# Designing an antibody Fv against a DUF3558 protein

The target is a DUF3558 domain-containing protein from Actinomycetospora: MALLASCSTPAPDLPSPSTSPTSARYGAPVVDAPRDVTAYAGQPCTLLSGSELQALGLRGPGVQRTSVDVQECSWPTAERGRLAMAVNADRDLLVDTYRSRVLPIFVPTTVEGMPAVRQRSRPDDNTCTVTTGLGPRQALETEWSGLTSRQTTDPCARAEEAIALVVRKLPPQR

The starting Fv, its heavy (H:) and light (L:) chains each numbered sequentially: VH: QVQLVQSGGGVVQPGRSLKLSCLASGYTDDYYPINWVKQRPGRGLEWIGRIDLEDDEIHYNQDFKDRFTISRDKSKNTLYLQMNSLRPEDTAVYYCARSNKKVIYDWGQGTLVTVSS VL: DIQMTQSPSTLSASVGDRVTITCKASENIYYGLSWYQQKPGKAPKLLIYGALRLVTGVPSRFSGSGSGTDFTLTISSLQPDDFATYYCGQNNGNPSTFGQGTKVEVK

Structure prediction before any mutation:
């Protein structure tokens, strides 16, 4: 009841489903054991080592670029696709992702104990975006893209493989 | 600094052609698409098309496809909008703009084209 | 083509007012809506993407809401710098399309 909430209001900042303390996160899980990704925020191409890239079938060196307002790194795959990873250290991107749900396919998951969400436009796309919560105001955004006509692997599974390699080496947030 | 620097505008007579340039200054990669957008004086924004820099695939708004051509000179890191058979209604500011897969977010300064007899 | 319809076309407001601009898409674009601010002689500036996501550095008085076909840009307390024309846009379909604009002007 909020109901009653005789004073209950919609989402605190935006017209969203009816809100409660848990709804302030729009369903996004709390990160129980936060990790510190801040060392990589200005140098996202160091998120994966040469041997990690090779294990993922990626080619180095990566290319760093600004995407909207974040730094990301992009690595080509052997099949003319790419992996892109961006560090977010200035907002709770997991919560923002749950609130916005930009892509119609939205599947919560977990990678190395971190809450994450798979996002796709269609089930048969060769692209998957995985947003991984790392702690308050820390997140990793990962996109795996391949050739549509030759999709032989699950791009979400590939993205999560890269995320796992990163998360395993991140120090605890303190 | 990464920026889009535009040039090539001016006053031309109807029926003539004009080629606009968009220099992708400071870009170190070929991944993000570049778009062309038209804005007539006092009017809204009209998407012309984009080129995906990774593979040079070009997508057009059908309203422009018969007279406008998007191209790229990779050696000069420059994108072009070739406008043919110009009409008075083509008088507008033309922007090149960078996008990712979700949003157009970084705009050049715009280039004015005036088509007048 | 996905048609984007903004309202109102023109809005007169005073500093301190709460301003609301709406944008309606002709078909479901989920959260794939962006809001831009444009001042005379300048290129558009991205304020909000993903319907709700405020670009870093944009003042917190700006907010976006909505999904599907109905979207709203809100300025909670209008400032002198906010008098401008506002556009919504979408990149979900081909072609990309924009609303016709909402001019916010001093009353």

All structures and binding effects here are inferred by computation, not observed in experiments.

## CDR-H1 and CDR-L1

The first candidate, H:Tyr31Phe + L:Arg53Tyr, is a poorer predicted binder than the starting design. Originally, H:Tyr31 rests against target Arg65 and Arg82, and L:Arg53 grazes target Leu93. The mutant cannot be placed reliably on the target, so its contacts offer no explanation. The starting design remains the template, the best design so far, from which each candidate is made and against which it is judged.

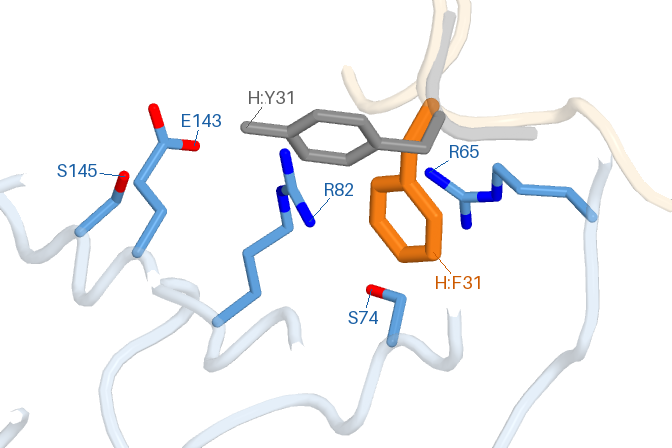
H:Tyr31Phe overlaid on the earlier pose, with the old side chain gray, the new one orange, and target residues including Arg65 and Arg82 blue. Only one of the repeated predictions is pictured each time, with dashes for its possible hydrogen bonds; some don't hold up in repeat predictions, and the text doesn't count them.

H:Tyr31Phe + H:Tyr32Leu + L:Tyr31Gly is predicted to boost binding greatly. H:Phe31 keeps the contact with target Arg82, while H:Leu32 trades hydrogen bonds to target Ser67 and Glu72 for packing on Arg65. Where L:Tyr31 lay against target Ser100 and Arg101, glycine forms a backbone-to-backbone hydrogen bond with Arg101. Removing the ring may let the main chains approach, although no mutation can be credited separately. All three enter the template.

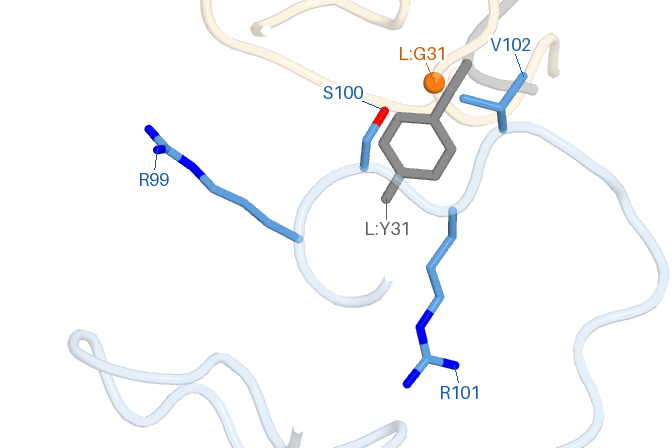
L:Tyr31Gly beside target Arg99 to Val102.

## CDR-L2 and the adjoining framework

H:Phe31Trp + L:Tyr49Lys + L:Leu54Asp underperforms severely in silico. Tryptophan still meets target Arg82. L:Lys49 replaces tyrosine's packing on target Val68 and hydrogen bond to Asp69 with a salt bridge to Asp69, and L:Asp54 adds a salt bridge to an existing backbone hydrogen bond with target Arg91. However, the Fv shifts, breaking hydrogen bonds from H:Asn100 to target Ser67 and from L:Thr56 to target Asp69. New charge pairs apparently need not compensate for a disturbed fit, and the template stays.

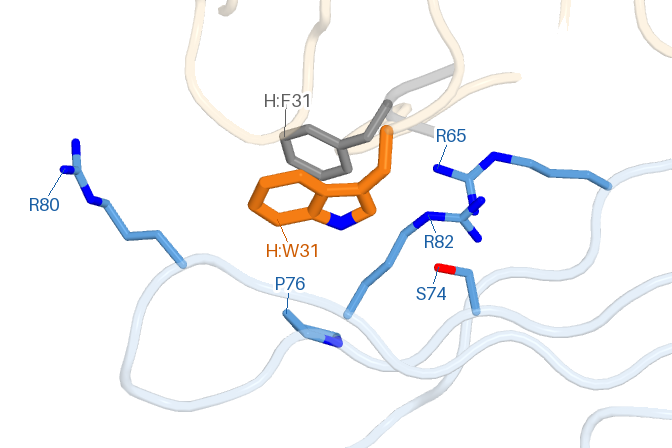
H:Phe31Trp near target Arg65, Pro76 and Arg82.

With L:Gly50Lys + L:Arg53Tyr, the Fv is a better predicted binder. L:Lys50 gives up glycine's backbone hydrogen bond to target Ser100, but lies against Val102 and forms a salt bridge with Glu141. L:Arg53 sat close to the similarly charged target Arg91, whereas tyrosine packs against Arg91, Leu93 and Asp96. H:Lys101 also gains a hydrogen bond to target Ser145. Reduced repulsion and added packing may both contribute, and the pair is carried forward.

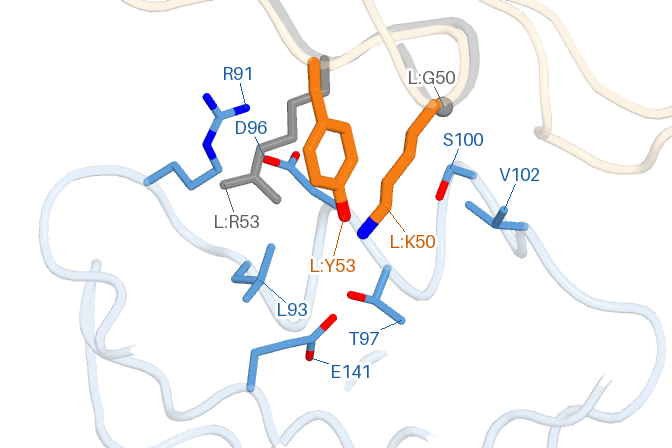
L:Gly50Lys + L:Arg53Tyr with target Arg91, Leu93, Asp96, Val102 and Glu141.

L:Leu52Phe outperforms this template in silico. Both side chains touch target Asp96, Arg99 and Ser100, so the broad, flat ring probably covers the same patch more fully. Nearby, L:Tyr53 gains a hydrogen bond to the backbone of target Asp96. The salt bridge from L:Lys50 to target Glu141 disappears, suggesting that it is dispensable. L:Phe52 joins the template.

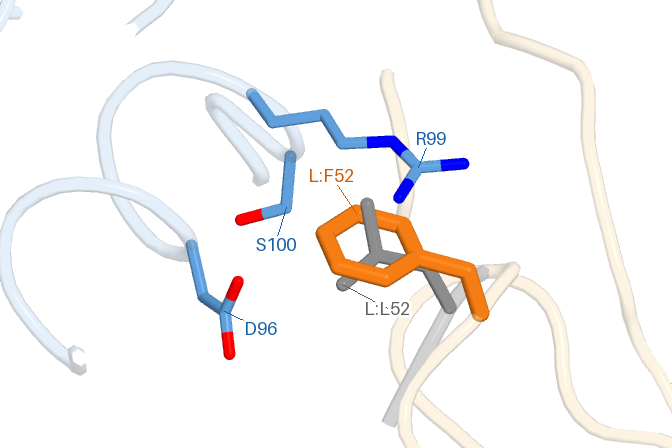
L:Leu52Phe with target Asp96, Arg99 and Ser100.

The framework mutation L:Tyr49Gly is predicted to diminish binding sharply. Glycine keeps neither the packing on target Val68 nor the hydrogen bond to Asp69. L:Tyr53 leaves target Asp96 and bonds to Asp69 instead, while H:Asp30 picks up contacts with target Val63 and Arg65. As a single mutation, this shows that a framework residue can matter greatly to the modelled interface. The template keeps L:Tyr49.

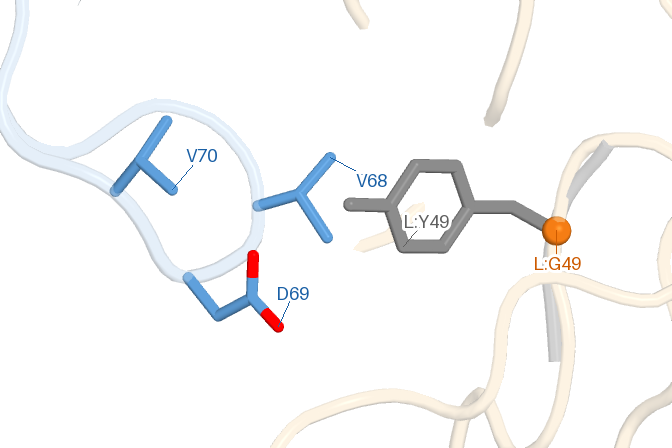
L:Tyr49Gly beside target Val68, Asp69 and Val70.

## The heavy-chain loops and the region around target Val102

H:Arg98Thr leaves predicted binding about the same. The arginine, in CDR-H3, only brushes target Thr66, and threonine makes no lasting contact. A new salt bridge from H:Asp30 to target Arg65 may offset the lost hydrogen bond from H:Tyr105 to the backbone of target Thr66. The mutation is not adopted.

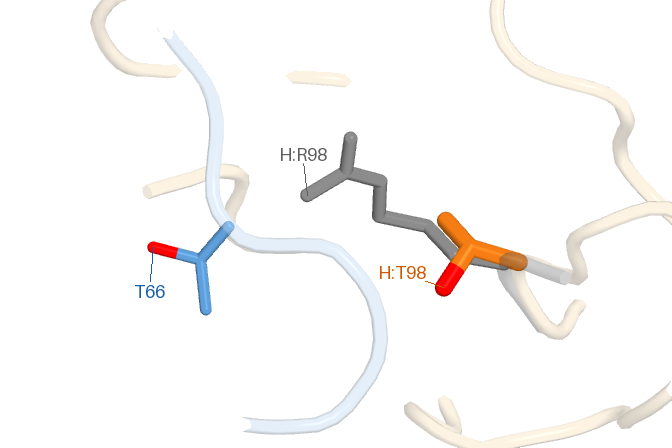
H:Arg98Thr near target Thr66.

H:Glu54Ile + L:Lys50Leu gives a much poorer predicted binder. In CDR-H2, isoleucine still packs against target Arg82 and adds a backbone hydrogen bond to Arg80, but cannot keep glutamate's salt bridge to Arg82. L:Leu50 touches target Val102 as lysine did. Elsewhere, H:Asn100, H:Tyr105 and L:Tyr53 lose hydrogen bonds to the target, so the cost may extend beyond the missing charge pair. Neither mutation is kept.

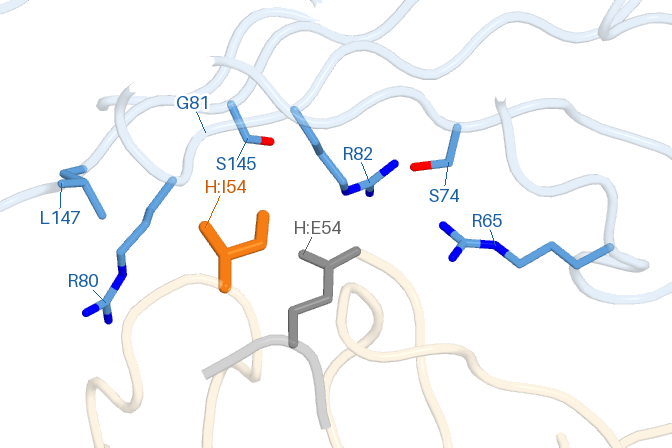
H:Glu54Ile near target Arg80, Arg82 and Leu147.

The candidate H:Phe31Val + L:Asn92Val underperforms in silico. H:Phe31, which in the current template rests on target Val63, gives way to a smaller side chain that meets Arg82. In CDR-L3, L:Val92 loses asparagine's faint contact with target Val102. Lost aromatic packing is a possible cause, and the return of the salt bridge from L:Lys50 to target Glu141 does not rescue the pair. The template stands.

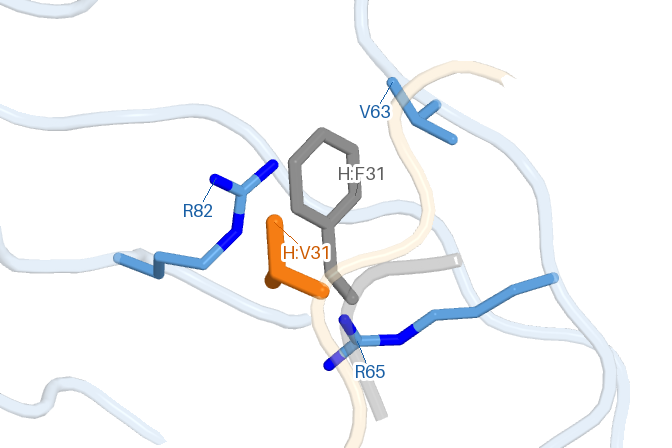
H:Phe31Val with target Val63, Arg65 and Arg82.

## CDR-L1, CDR-H3 and their neighbours

L:Gly31Glu + L:Tyr49Lys is predicted to diminish binding greatly. In the template, L:Gly31 skims target Ser100, Arg101 and Val102, while L:Tyr49 engages target Val68 and Asp69. The candidate has no dependable binding orientation and is set aside. Either crowding at the glycine site or loss of the tyrosine could be responsible.

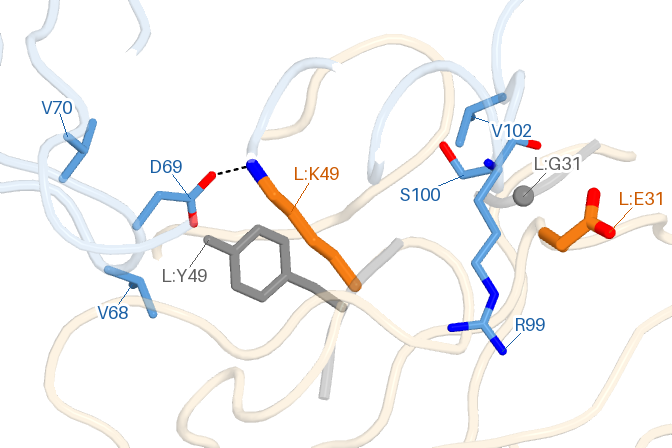
L:Gly31Glu + L:Tyr49Lys with target Val68, Asp69, Ser100 and Val102.

Combining H:Leu32Ile + H:Tyr105Asn + L:Phe52Arg yields a far poorer predicted binder. H:Ile32 preserves packing on target Arg65. H:Tyr105 lay along target Ser67 and Val68 and bonded to the Thr66 backbone, whereas asparagine scarcely reaches Val68. L:Arg52 retains only target Arg99 from phenylalanine's patch, bringing like charges together. The Fv shifts, gaining some contacts and losing others. Lost ring packing and repulsion are both plausible costs, and the template is unchanged.

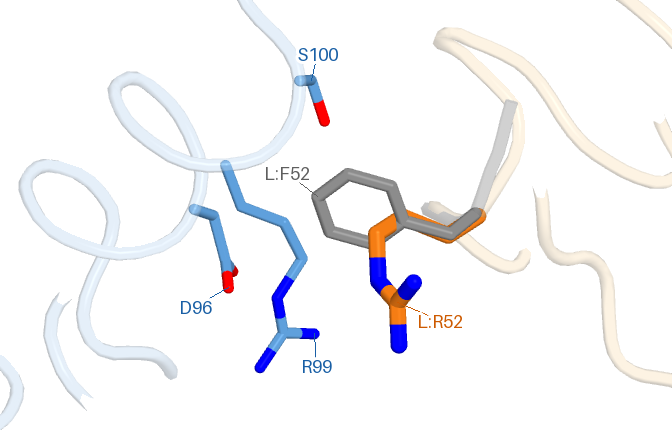
L:Phe52Arg beside target Asp96, Arg99 and Ser100.

In silico, H:Lys101Tyr + L:Gly32Leu underperforms by a wide margin. The template's H:Lys101 donates a hydrogen bond to target Thr127, and L:Gly32 lightly touches target Val102. Both replacements add bulk that may not fit, but without a trustworthy model of the complex this remains conjecture. Both are dropped.

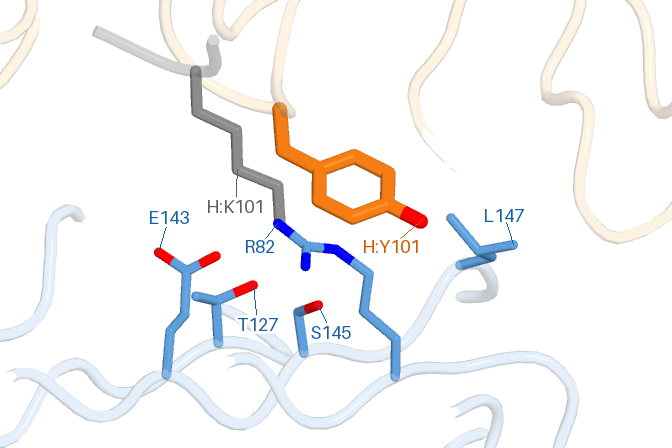
H:Lys101Tyr near target Thr127, Glu143 and Ser145.

H:Arg98Tyr performs on a par with the template in silico. Like threonine, tyrosine loses the marginal contact with target Thr66, although packing appears elsewhere on target Arg65, Pro76 and Leu147. With such different side chains tolerated, this position seems to contribute little directly. The template retains arginine.

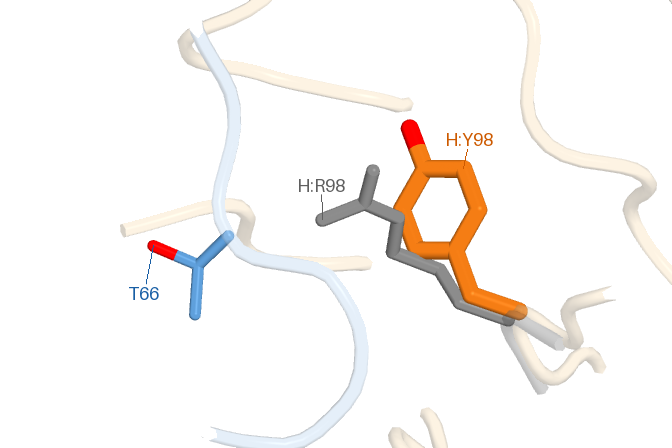
H:Arg98Tyr near target Thr66.

L:Ile29Leu + L:Tyr49Lys is a much poorer predicted binder. Leucine, like isoleucine, hardly reaches target Val102. L:Lys49 again forms a salt bridge with target Asp69 but gives up packing on Val68, while H:Glu54 parts from target Arg82 and H:Asn100 loses its bond to target Ser67. Given the glycine result at this position, losing the tyrosine is the likelier cause. The candidate is discarded.

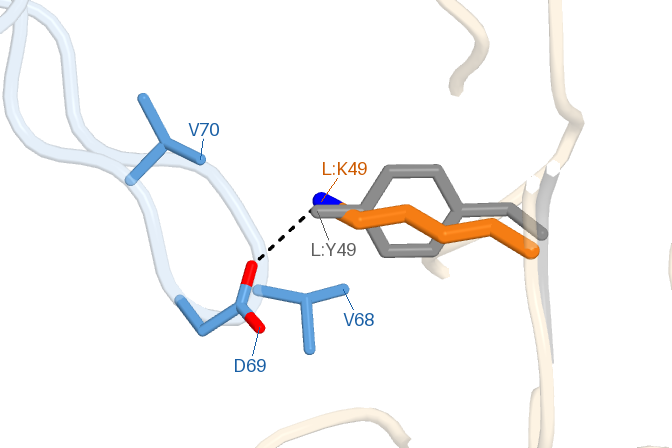
L:Tyr49Lys beside target Val68, Asp69 and Val70.

On its own, L:Gly31Arg is predicted to diminish binding severely. Glycine sits at the edge of the target's Ser100 to Val102 stretch, and with arginine no convincing complex emerges. A long, positive side chain may obstruct this approach or be repelled by target Arg99 and Arg101. Glycine stays.

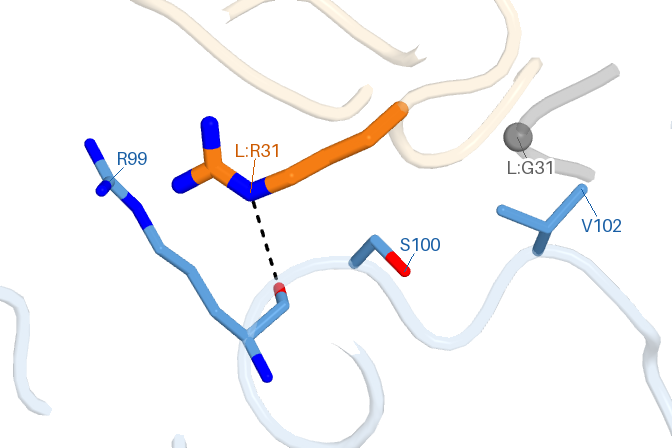
L:Gly31Arg with target Arg99, Ser100 and Val102.

## CDR-H1 and CDR-H2

H:Thr28Asn + H:Glu54Tyr makes little difference to predicted binding. H:Thr28 grazes target Val63 and Gln64, and asparagine only Val63. H:Tyr54 exchanges glutamate's packing and salt bridge with target Arg82 for packing on Leu147, perhaps an even trade. The template is retained.

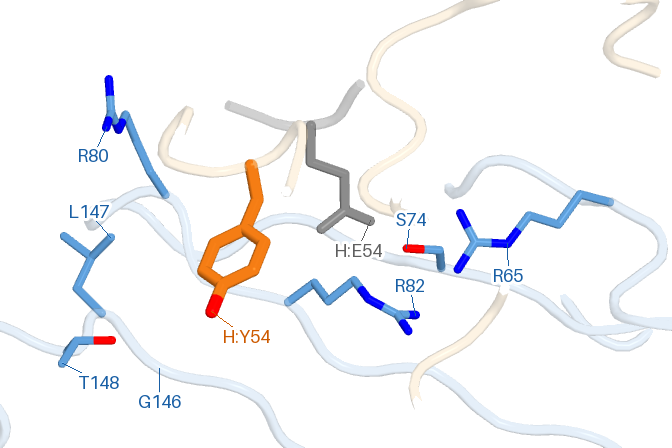
H:Glu54Tyr near target Arg82 and Leu147.

## The whole interface

The best design carries H:Tyr31Phe + H:Tyr32Leu + L:Tyr31Gly + L:Gly50Lys + L:Leu52Phe + L:Arg53Tyr. It is a far better predicted binder than the starting Fv, and its interface is modelled with confidence.

Its sequence is: VH: QVQLVQSGGGVVQPGRSLKLSCLASGYTDDFLPINWVKQRPGRGLEWIGRIDLEDDEIHYNQDFKDRFTISRDKSKNTLYLQMNSLRPEDTAVYYCARSNKKVIYDWGQGTLVTVSS VL: DIQMTQSPSTLSASVGDRVTITCKASENIYGGLSWYQQKPGKAPKLLIYKAFYLVTGVPSRFSGSGSGTDFTLTISSLQPDDFATYYCGQNNGNPSTFGQGTKVEVK

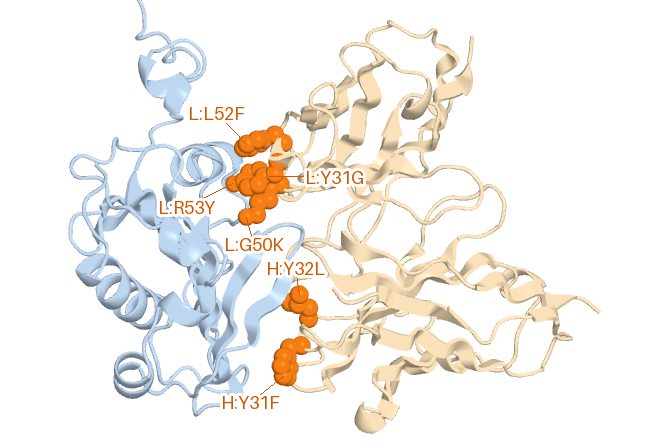
The final complex, with the target pale blue, the binder pale orange, and side chains that differ from the start as orange spheres.

On the light chain, the predictions favour aromatic side chains: L:Tyr49 at target Val68 and Asp69, L:Phe52 over target Asp96, Arg99 and Ser100, and L:Tyr53 against target Arg91, Leu93 and Asp96. They also favour the minimal L:Gly31 beside the target loop containing Arg101. Single mutations support L:Tyr49, L:Phe52 and L:Gly31, whereas L:Tyr53 and L:Lys50 are favoured as a pair. L:Tyr30 on target Val102 and Pro104 and L:Thr56 on target Asp69 complete this side, although neither is varied.

On the heavy chain, the favoured design places hydrophobic H:Phe31 and H:Leu32 against target Val63 and Arg65, and acidic H:Asp29 and H:Glu54 against target Arg65 and Arg82. H:Asn100, H:Lys101 and H:Tyr105 supply hydrogen bonds to target Ser67, Thr127 and Thr66, respectively. There appears to be latitude at H:Arg98, and for tyrosine in place of H:Glu54.

The predictions argue against removing the ring of L:Tyr49, putting a large charged residue in place of L:Gly31 and, more tentatively, bringing positive charge close to target Arg91 or Arg99. Across these candidates, they favour preserving ring packing and its neighbouring hydrogen bonds over trading them for salt bridges.